The target is an MSP domain-containing protein from Paramecium, possibly just one domain of it, and its partner is an 83-residue minibinder.

Target sequence: MQLCPQVDDNEPIVLGNVSEEWQFFLEAWKHIPIKYYSLQVGSGITTNRRLLYINPKREGVSYQIKTNMPHLISIKNNSLILSKDEGMYVKFTITPPSTPCKINVKFVIEDIITQLPVEGIEMEINVKNF

Starting binder: MNKEEIIKLLKEFLQQLREYKASGGKKRLVYFNFPGYDGDDSKDIIELGKKLYKVLDEIKENPELIDEAIKELEKKIEELEKQ

Predicted structure:
Amino acid sequence: MQLCPQVDDNEPIVLGNVSEEWQFFLEAWKHIPIKYYSLQVGSGITTNRRLLYINPKREGVSYQIKTNMPHLISIKNNSLILSKDEGMYVKFTITPPSTPCKINVKFVIEDIITQLPVEGIEMEINVKNF
Amino acid sequence: MNKEEIIKLLKEFLQQLREYKASGGKKRLVYFNFPGYDGDDSKDIIELGKKLYKVLDEIKENPELIDEAIKELEKKIEELEKQ
Repeated sequence: MQLCPQVDDNEPIVLGNVSEEWQFFLEAWKHIPIKYYSLQVGSGITTNRRLLYINPKREGVSYQIKTNMPHLISIKNNSLILSKDEGMYVKFTITPPSTPCKINVKFVIEDIITQLPVEGIEMEINVKNF
Repeated sequence: MNKEEIIKLLKEFLQQLREYKASGGKKRLVYFNFPGYDGDDSKDIIELGKKLYKVLDEIKENPELIDEAIKELEKKIEELEKQ
């Protein structure tokens, strides 16, 4: 069973200047550490979730978070200011399709000052009928 | 999170470690998302999450630690269930 929106997994749904931002996203993904997450949501049910992000740097950093599927995922706190060893929740809302499926979503976490990618998150969203 | 929810989280984490061991380290270790989106940013829950993420990181670097991690987690769950 599947009929999720079939977008190329490496292609963001909504971006401003698609060509430049898309190339940056793909290139960054090849060279950064990736953490993997998995979750379930009910089909057609808007669902709030949070994930814990822990500062991987040994100093305070301000991070910005972007996703390749902004129509599916609405990030409530797109930026985080983290001290050394500090963790904070990234809070987001999922608006899943009404049909059961699996969707792979990517987040890129960037240092705001340097604008360099630091980490990627790959999240498998299992949309199910409950 | 109340005590029962913490126990559920720890049991899900334990199951993941057992599956990782059974696969010979081939199954991917995944980080958690948490329920309780609004209004519950308890520092105790954040600290628990940091400890569990550290366990994941250590096992990824030193897979031989998996058995000790499983035993410690089993013990912690048992202690919580007896309170």

The site lies mostly on the target's strands and includes aromatic Tyr36, Tyr37 and Tyr89 and basic Arg49, Arg50 and Lys91. The binder meets it with a long loop and its second helix. All structures and binding effects here come from prediction, not from laboratory tests.

## Leu29 and Ile45

What happens with L29V and I45K together? The variant ranks worse than the start. Binder Leu29, in the loop, only grazes target Tyr36, as Ile45, in helix 2, does target Tyr89. Afterwards no reliable pose emerges, which such faint contacts do not explain.

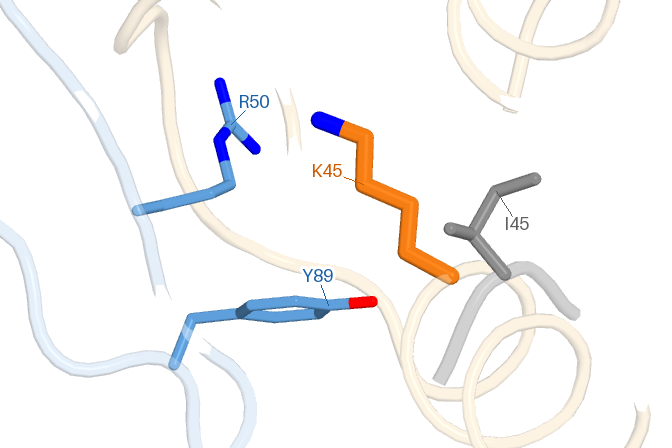
I45K near target Arg50 and Tyr89, with the old side chain gray, the new one orange and target residues blue. Each close-up shows one of several predicted models, with close polar atoms joined by dashes; the text counts only contacts that most of the models share.

## Asp41 and Lys50

How does D41H with K50D fare? It is a far poorer predicted binder. Loop residue Asp41 forms salt bridges with target Arg50 and Lys91, while helix residue Lys50 touches target Ile54 and hydrogen-bonds to target Asp85's backbone. The variant cannot be placed with confidence, and either charge change could be responsible.

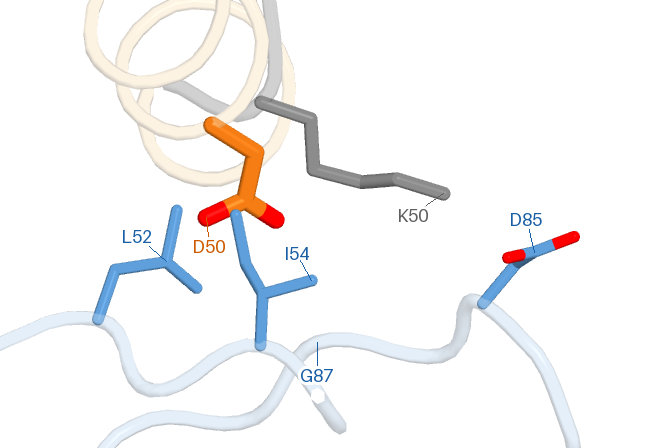
K50D laid onto the earlier pose, near target Ile54 and Asp85.

## Lys50 alone

What about K50F? It is computed to be unfavorable, again without a dependable pose. Like aspartate, phenylalanine has no side-chain donor for target Asp85's backbone, so the lysine's hydrogen bond may matter.

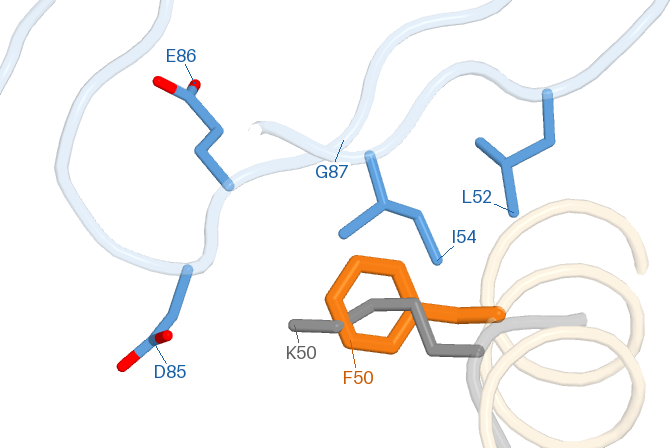
K50F near target Leu52, Ile54 and Asp85.

## Val30

Does V30I make a difference? It is predicted to be neutral. The longer loop side chain reaches beyond target Tyr36 to target Tyr37 and Ser38, but the starting design remains the running best.

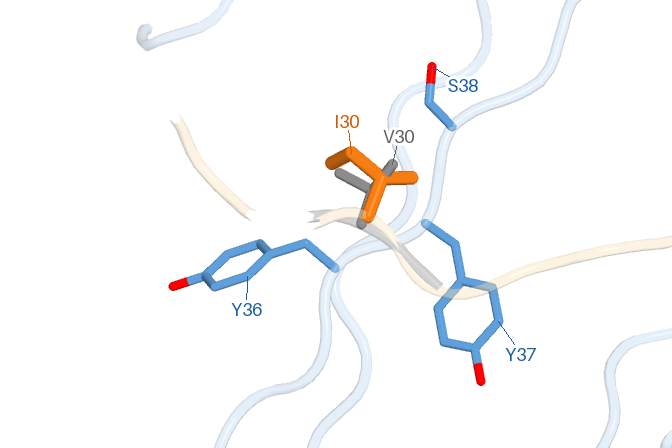
V30I near target Tyr36, Tyr37 and Ser38.

## Tyr31 and Ile45

How do Y31F and I45M compare? Together they rank about the same. Loop residue Tyr31 rests against target Lys35 and Tyr37 and pairs backbones with target Tyr36, whereas Phe31 merely brushes target Tyr37. Binder Met45 stays at the edge of target Tyr89. New hydrogen bonds elsewhere may offset the losses.

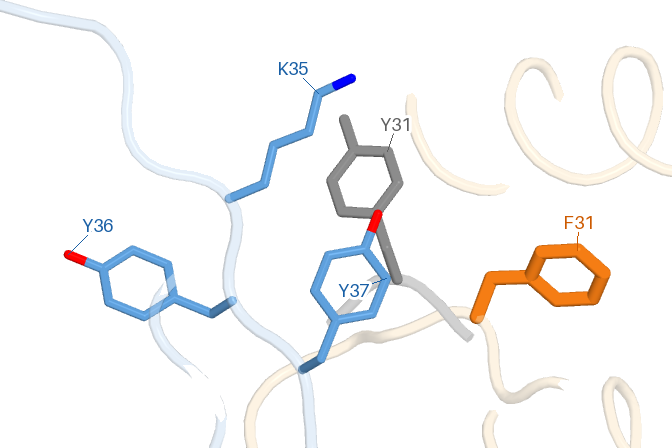
Y31F near target Lys35, Tyr36 and Tyr37.

## Phe34

What does F34M do? It leaves the ranking essentially unchanged. Methionine loses the loop's contacts with target Arg50 at this position but still lies against target Tyr89, so the ring seems dispensable.

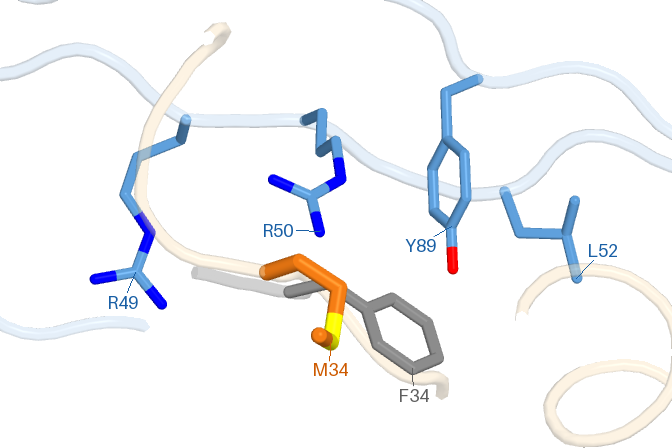
F34M near target Arg50 and Tyr89.

## Asn33

How does N33T fare? It ranks far better and becomes the running best. Binder Asn33 hydrogen-bonds to target Arg49 and the backbone of target Ser38. Thr33 bonds to Arg49 through both side chain and backbone, and fits against it and target Tyr37 and Phe92. Threonine's hydroxyl and methyl plausibly suit this partly polar, partly aromatic spot.

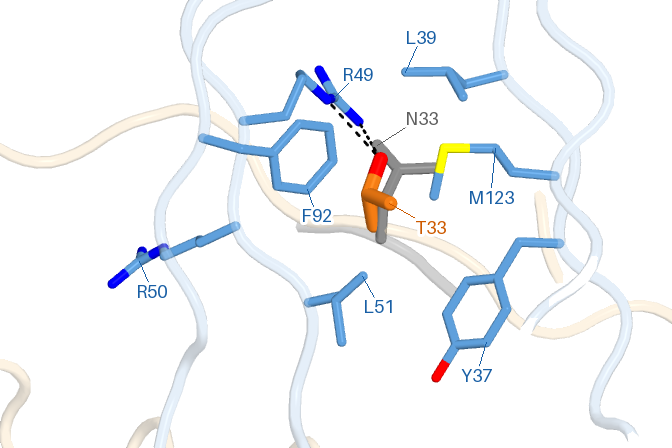
N33T near target Tyr37, Arg49 and Phe92.

## Pro35

What follows from P35E? It is predicted to be strongly deleterious. Glutamate trades the loop proline's backbone hydrogen bond to target Arg50 for a salt bridge. However, the pose shifts: binder Thr33 loses a hydrogen bond to target Arg49, and binder Phe34 its backbone pairing with Arg50. Those losses probably outweigh the charge pair.

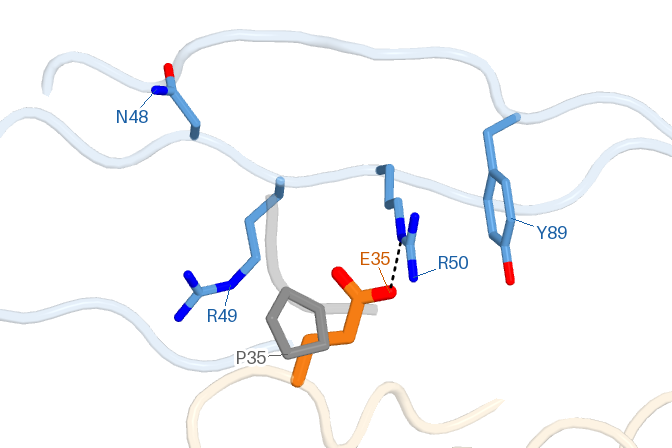
P35E near target Arg49 and Arg50.

## Phe34 and Tyr37

Does F34Y with Y37F change things? The pair is computed to be neutral. Binder Tyr34 keeps its hold on target Arg50 and Tyr89. Binder Phe37 touches target Asn48, Arg49, Lys76, Lys91 and Phe92, far more than the loop's tyrosine does, but binder Asp41 loses its salt bridge to Arg50.

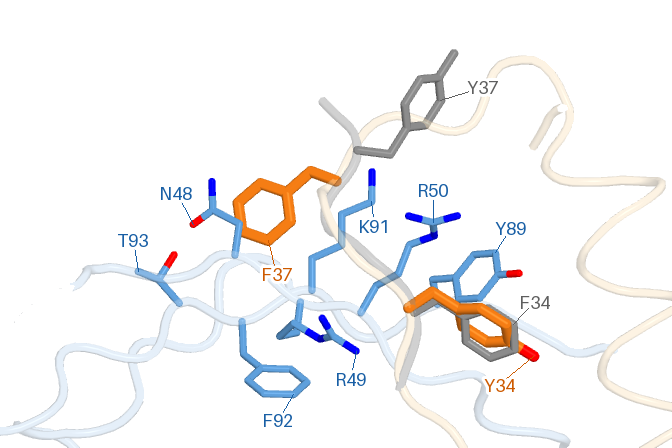
Y37F and F34Y near target Arg50, Tyr89, Lys91 and Phe92.

## Thr33 and Asp41

What about T33M with D41Y? This variant ranks far worse and has no trustworthy pose. It removes both the binder hydroxyl at target Arg49 and the acid at target Arg50, so their effects cannot be separated.

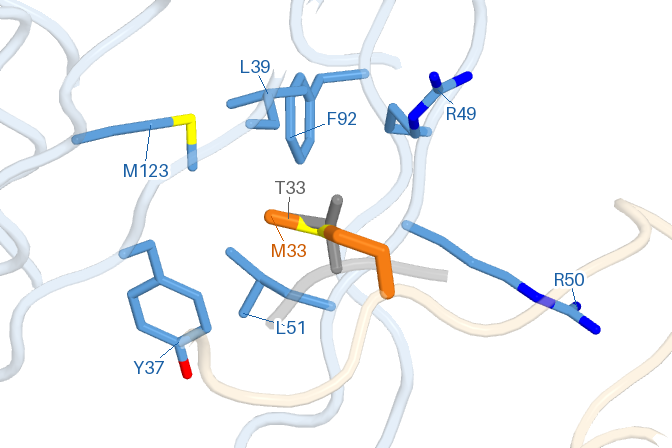
T33M near target Tyr37, Arg49 and Phe92.

## Asp38

How does D38W compare? Its predicted effect is neutral. Loop residue Asp38 has no lasting target contact, while tryptophan reaches target Lys76, Lys91 and Phe92. The contacts do not show why this brings no gain.

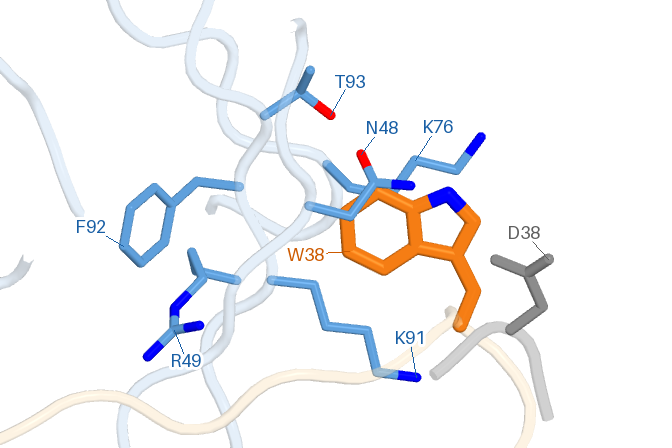
D38W near target Lys76, Lys91 and Phe92.

## Thr33 and charge

What does T33E do? It gives a poorer predicted binder. Glutamate forms a salt bridge with target Arg49 but gives up threonine's hydrogen bonds and its fit against target Tyr37 and Phe92. Fit seems to count for more than charge here.

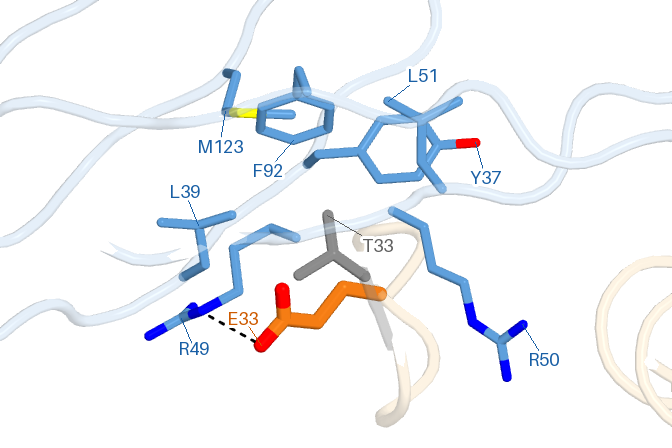
T33E near target Tyr37, Leu39 and Arg49.

## Gly36

How does G36W fare? It is computed to be strongly favorable and is carried forward. Loop residue Gly36 offers only backbone pairing with target Asn48. Tryptophan keeps that, nestles among target Asn48, Arg49, Arg50, Lys76 and Lys91, and hydrogen-bonds to the backbones of target Arg49 and Phe92. A broad aromatic ring likely suits these long, basic side chains.

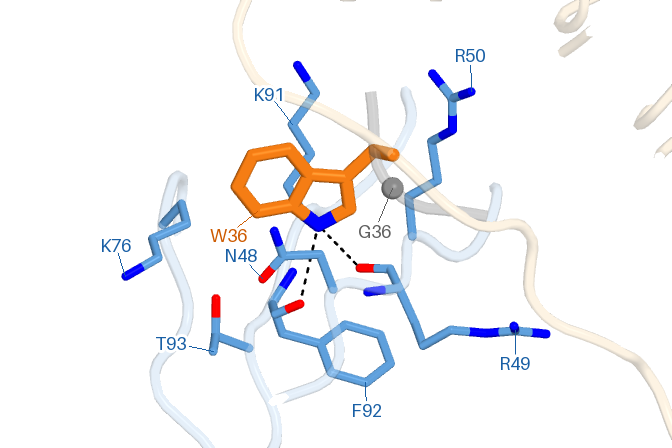
G36W near target Asn48, Arg49, Arg50, Lys76 and Lys91.

## Phe32 and Phe34

What happens with F32K and F34S? The variant ranks far worse. Loop position 32 hardly meets the target either way. Binder Ser34 keeps the backbone pairing with target Arg50 and adds a hydrogen bond, but leaves target Tyr89. These changes do not clearly explain so large a drop.

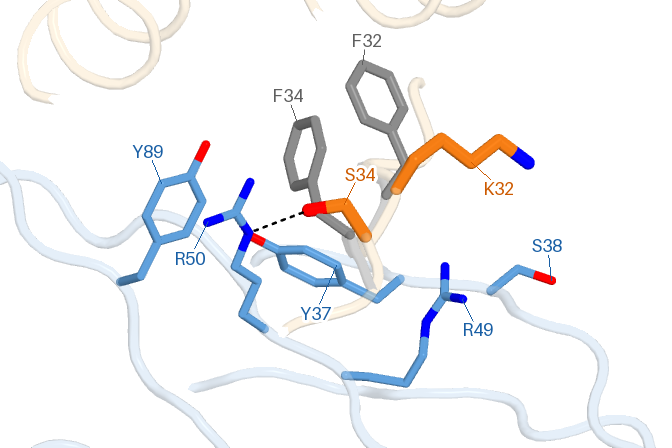
F34S and F32K near target Tyr37, Arg50 and Tyr89.

## Met1

Does M1H matter? It is predicted to be deleterious. The binder's first residue goes from skimming target Arg50 to no stable contact. Binder Asp40 and Ser42 also lose their bonds to Arg50, so the effect may be indirect.

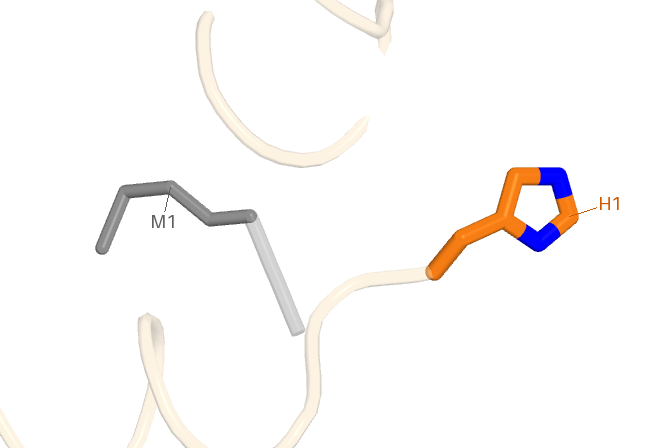
M1H with the old binder laid onto the new pose and no target residue close enough to draw.

## Phe34 and Pro35

How does F34S with P35D compare? It ranks better and becomes the running best. Binder Ser34 again swaps ring packing for an extra hydrogen bond to target Arg50. Binder Asp35 retains proline's backbone bond to Arg50 and forms a salt bridge with target Arg49. In helix 1, Glu5 and Glu12 now pair with Arg50 and Arg49 respectively. Neither mutation can be credited alone, though this result suggests F32K contributed to the earlier drop.

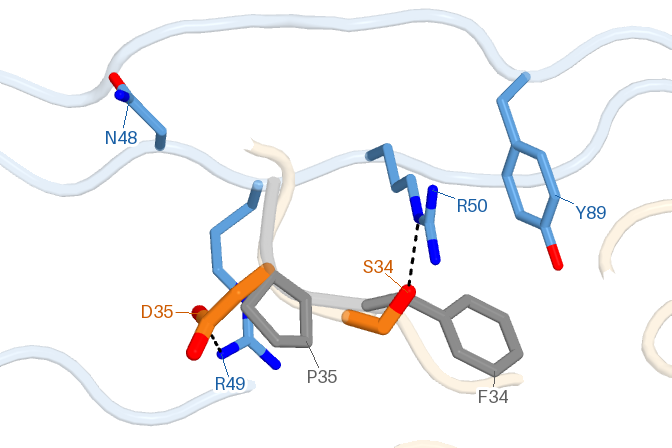
F34S and P35D near target Arg49 and Arg50.

## Ser34 and Trp36

What about S34F with W36G? Restoring these starting residues gives a far poorer predicted binder, with no credible pose. Binder Trp36's ring and Ser34's hydroxyl both go. The sequence now differs from the N33T variant only by Asp35, which suggests that this acid depends on its neighbors.

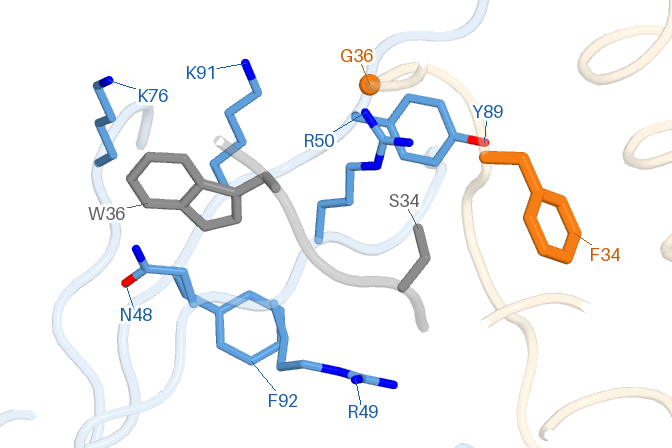
W36G and S34F laid onto the earlier pose, near target Arg49, Arg50 and Lys91.

## Thr33 and its hydroxyl

How does T33V fare? It ranks far worse. Valine has nearly threonine's shape and still touches target Tyr37, Leu39 and Arg49, but the hydrogen bonds to Arg49 vanish, as does binder Trp36's backbone pairing with target Asn48. The hydroxyl appears to anchor the loop.

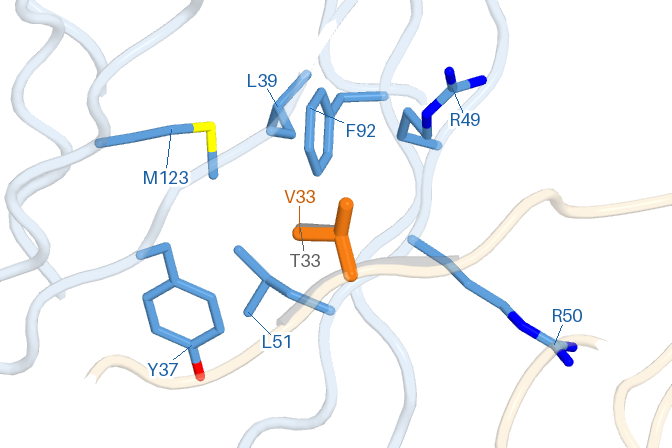
T33V near target Tyr37, Leu39 and Arg49.

## Tyr53

What does Y53H do? It is predicted to be neutral and is not kept. In helix 2, Tyr53 hydrogen-bonds to target Tyr37 and the backbone of target Leu52. Histidine loses those bonds but lies against target Leu52 and Ile54, which may compensate.

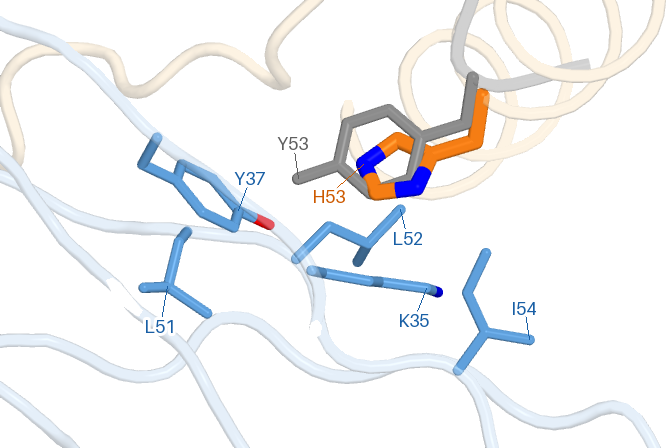
Y53H near target Tyr37, Leu52 and Ile54.

## What the target wants

The best design overall carries N33T, F34S, P35D and G36W. It ranks far better than the start, with a confidently predicted interface.

Final binder: MNKEEIIKLLKEFLQQLREYKASGGKKRLVYFTSDWYDGDDSKDIIELGKKLYKVLDEIKENPELIDEAIKELEKKIEELEKQ

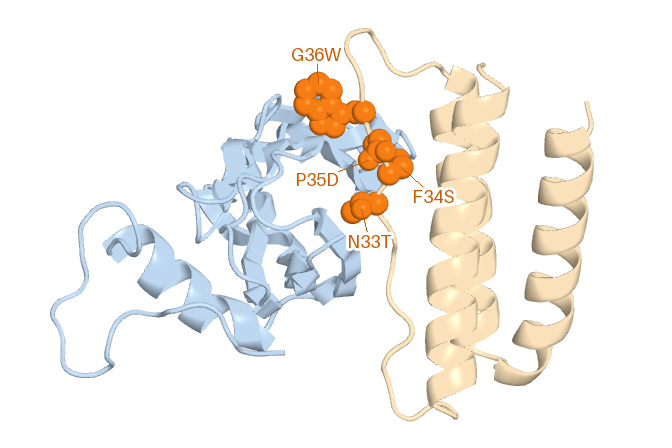
The final complex, with the target pale blue, the binder pale orange and side chains that differ from the start as orange spheres.

The predictions favor a binder whose loop grips target Asn48, Arg49 and Arg50. The clearest preferences are threonine at binder position 33, combining a compact fit with hydrogen bonding, and tryptophan at 36, lying among the basic side chains. Between them, Ser34 and Asp35 are favored as a pair alongside Trp36. Binder Glu5, Glu12 and Asp41 supply further complementary charge, while binder Lys50 is worth keeping for its reach to target Asp85's backbone.

Binder positions 30, 31, 37, 38 and 53 tolerate the substitutions tried, although extra contact there earns nothing by itself. The predictions argue against valine or glutamate at 33, phenylalanine at 50, histidine at 1 and, in the setting tried, glutamate at 35. Variants replacing Asp41 also rank far worse, though always with a second mutation. Even on this basic surface, an added salt bridge appears to help only when the loop keeps its hydrogen bonds.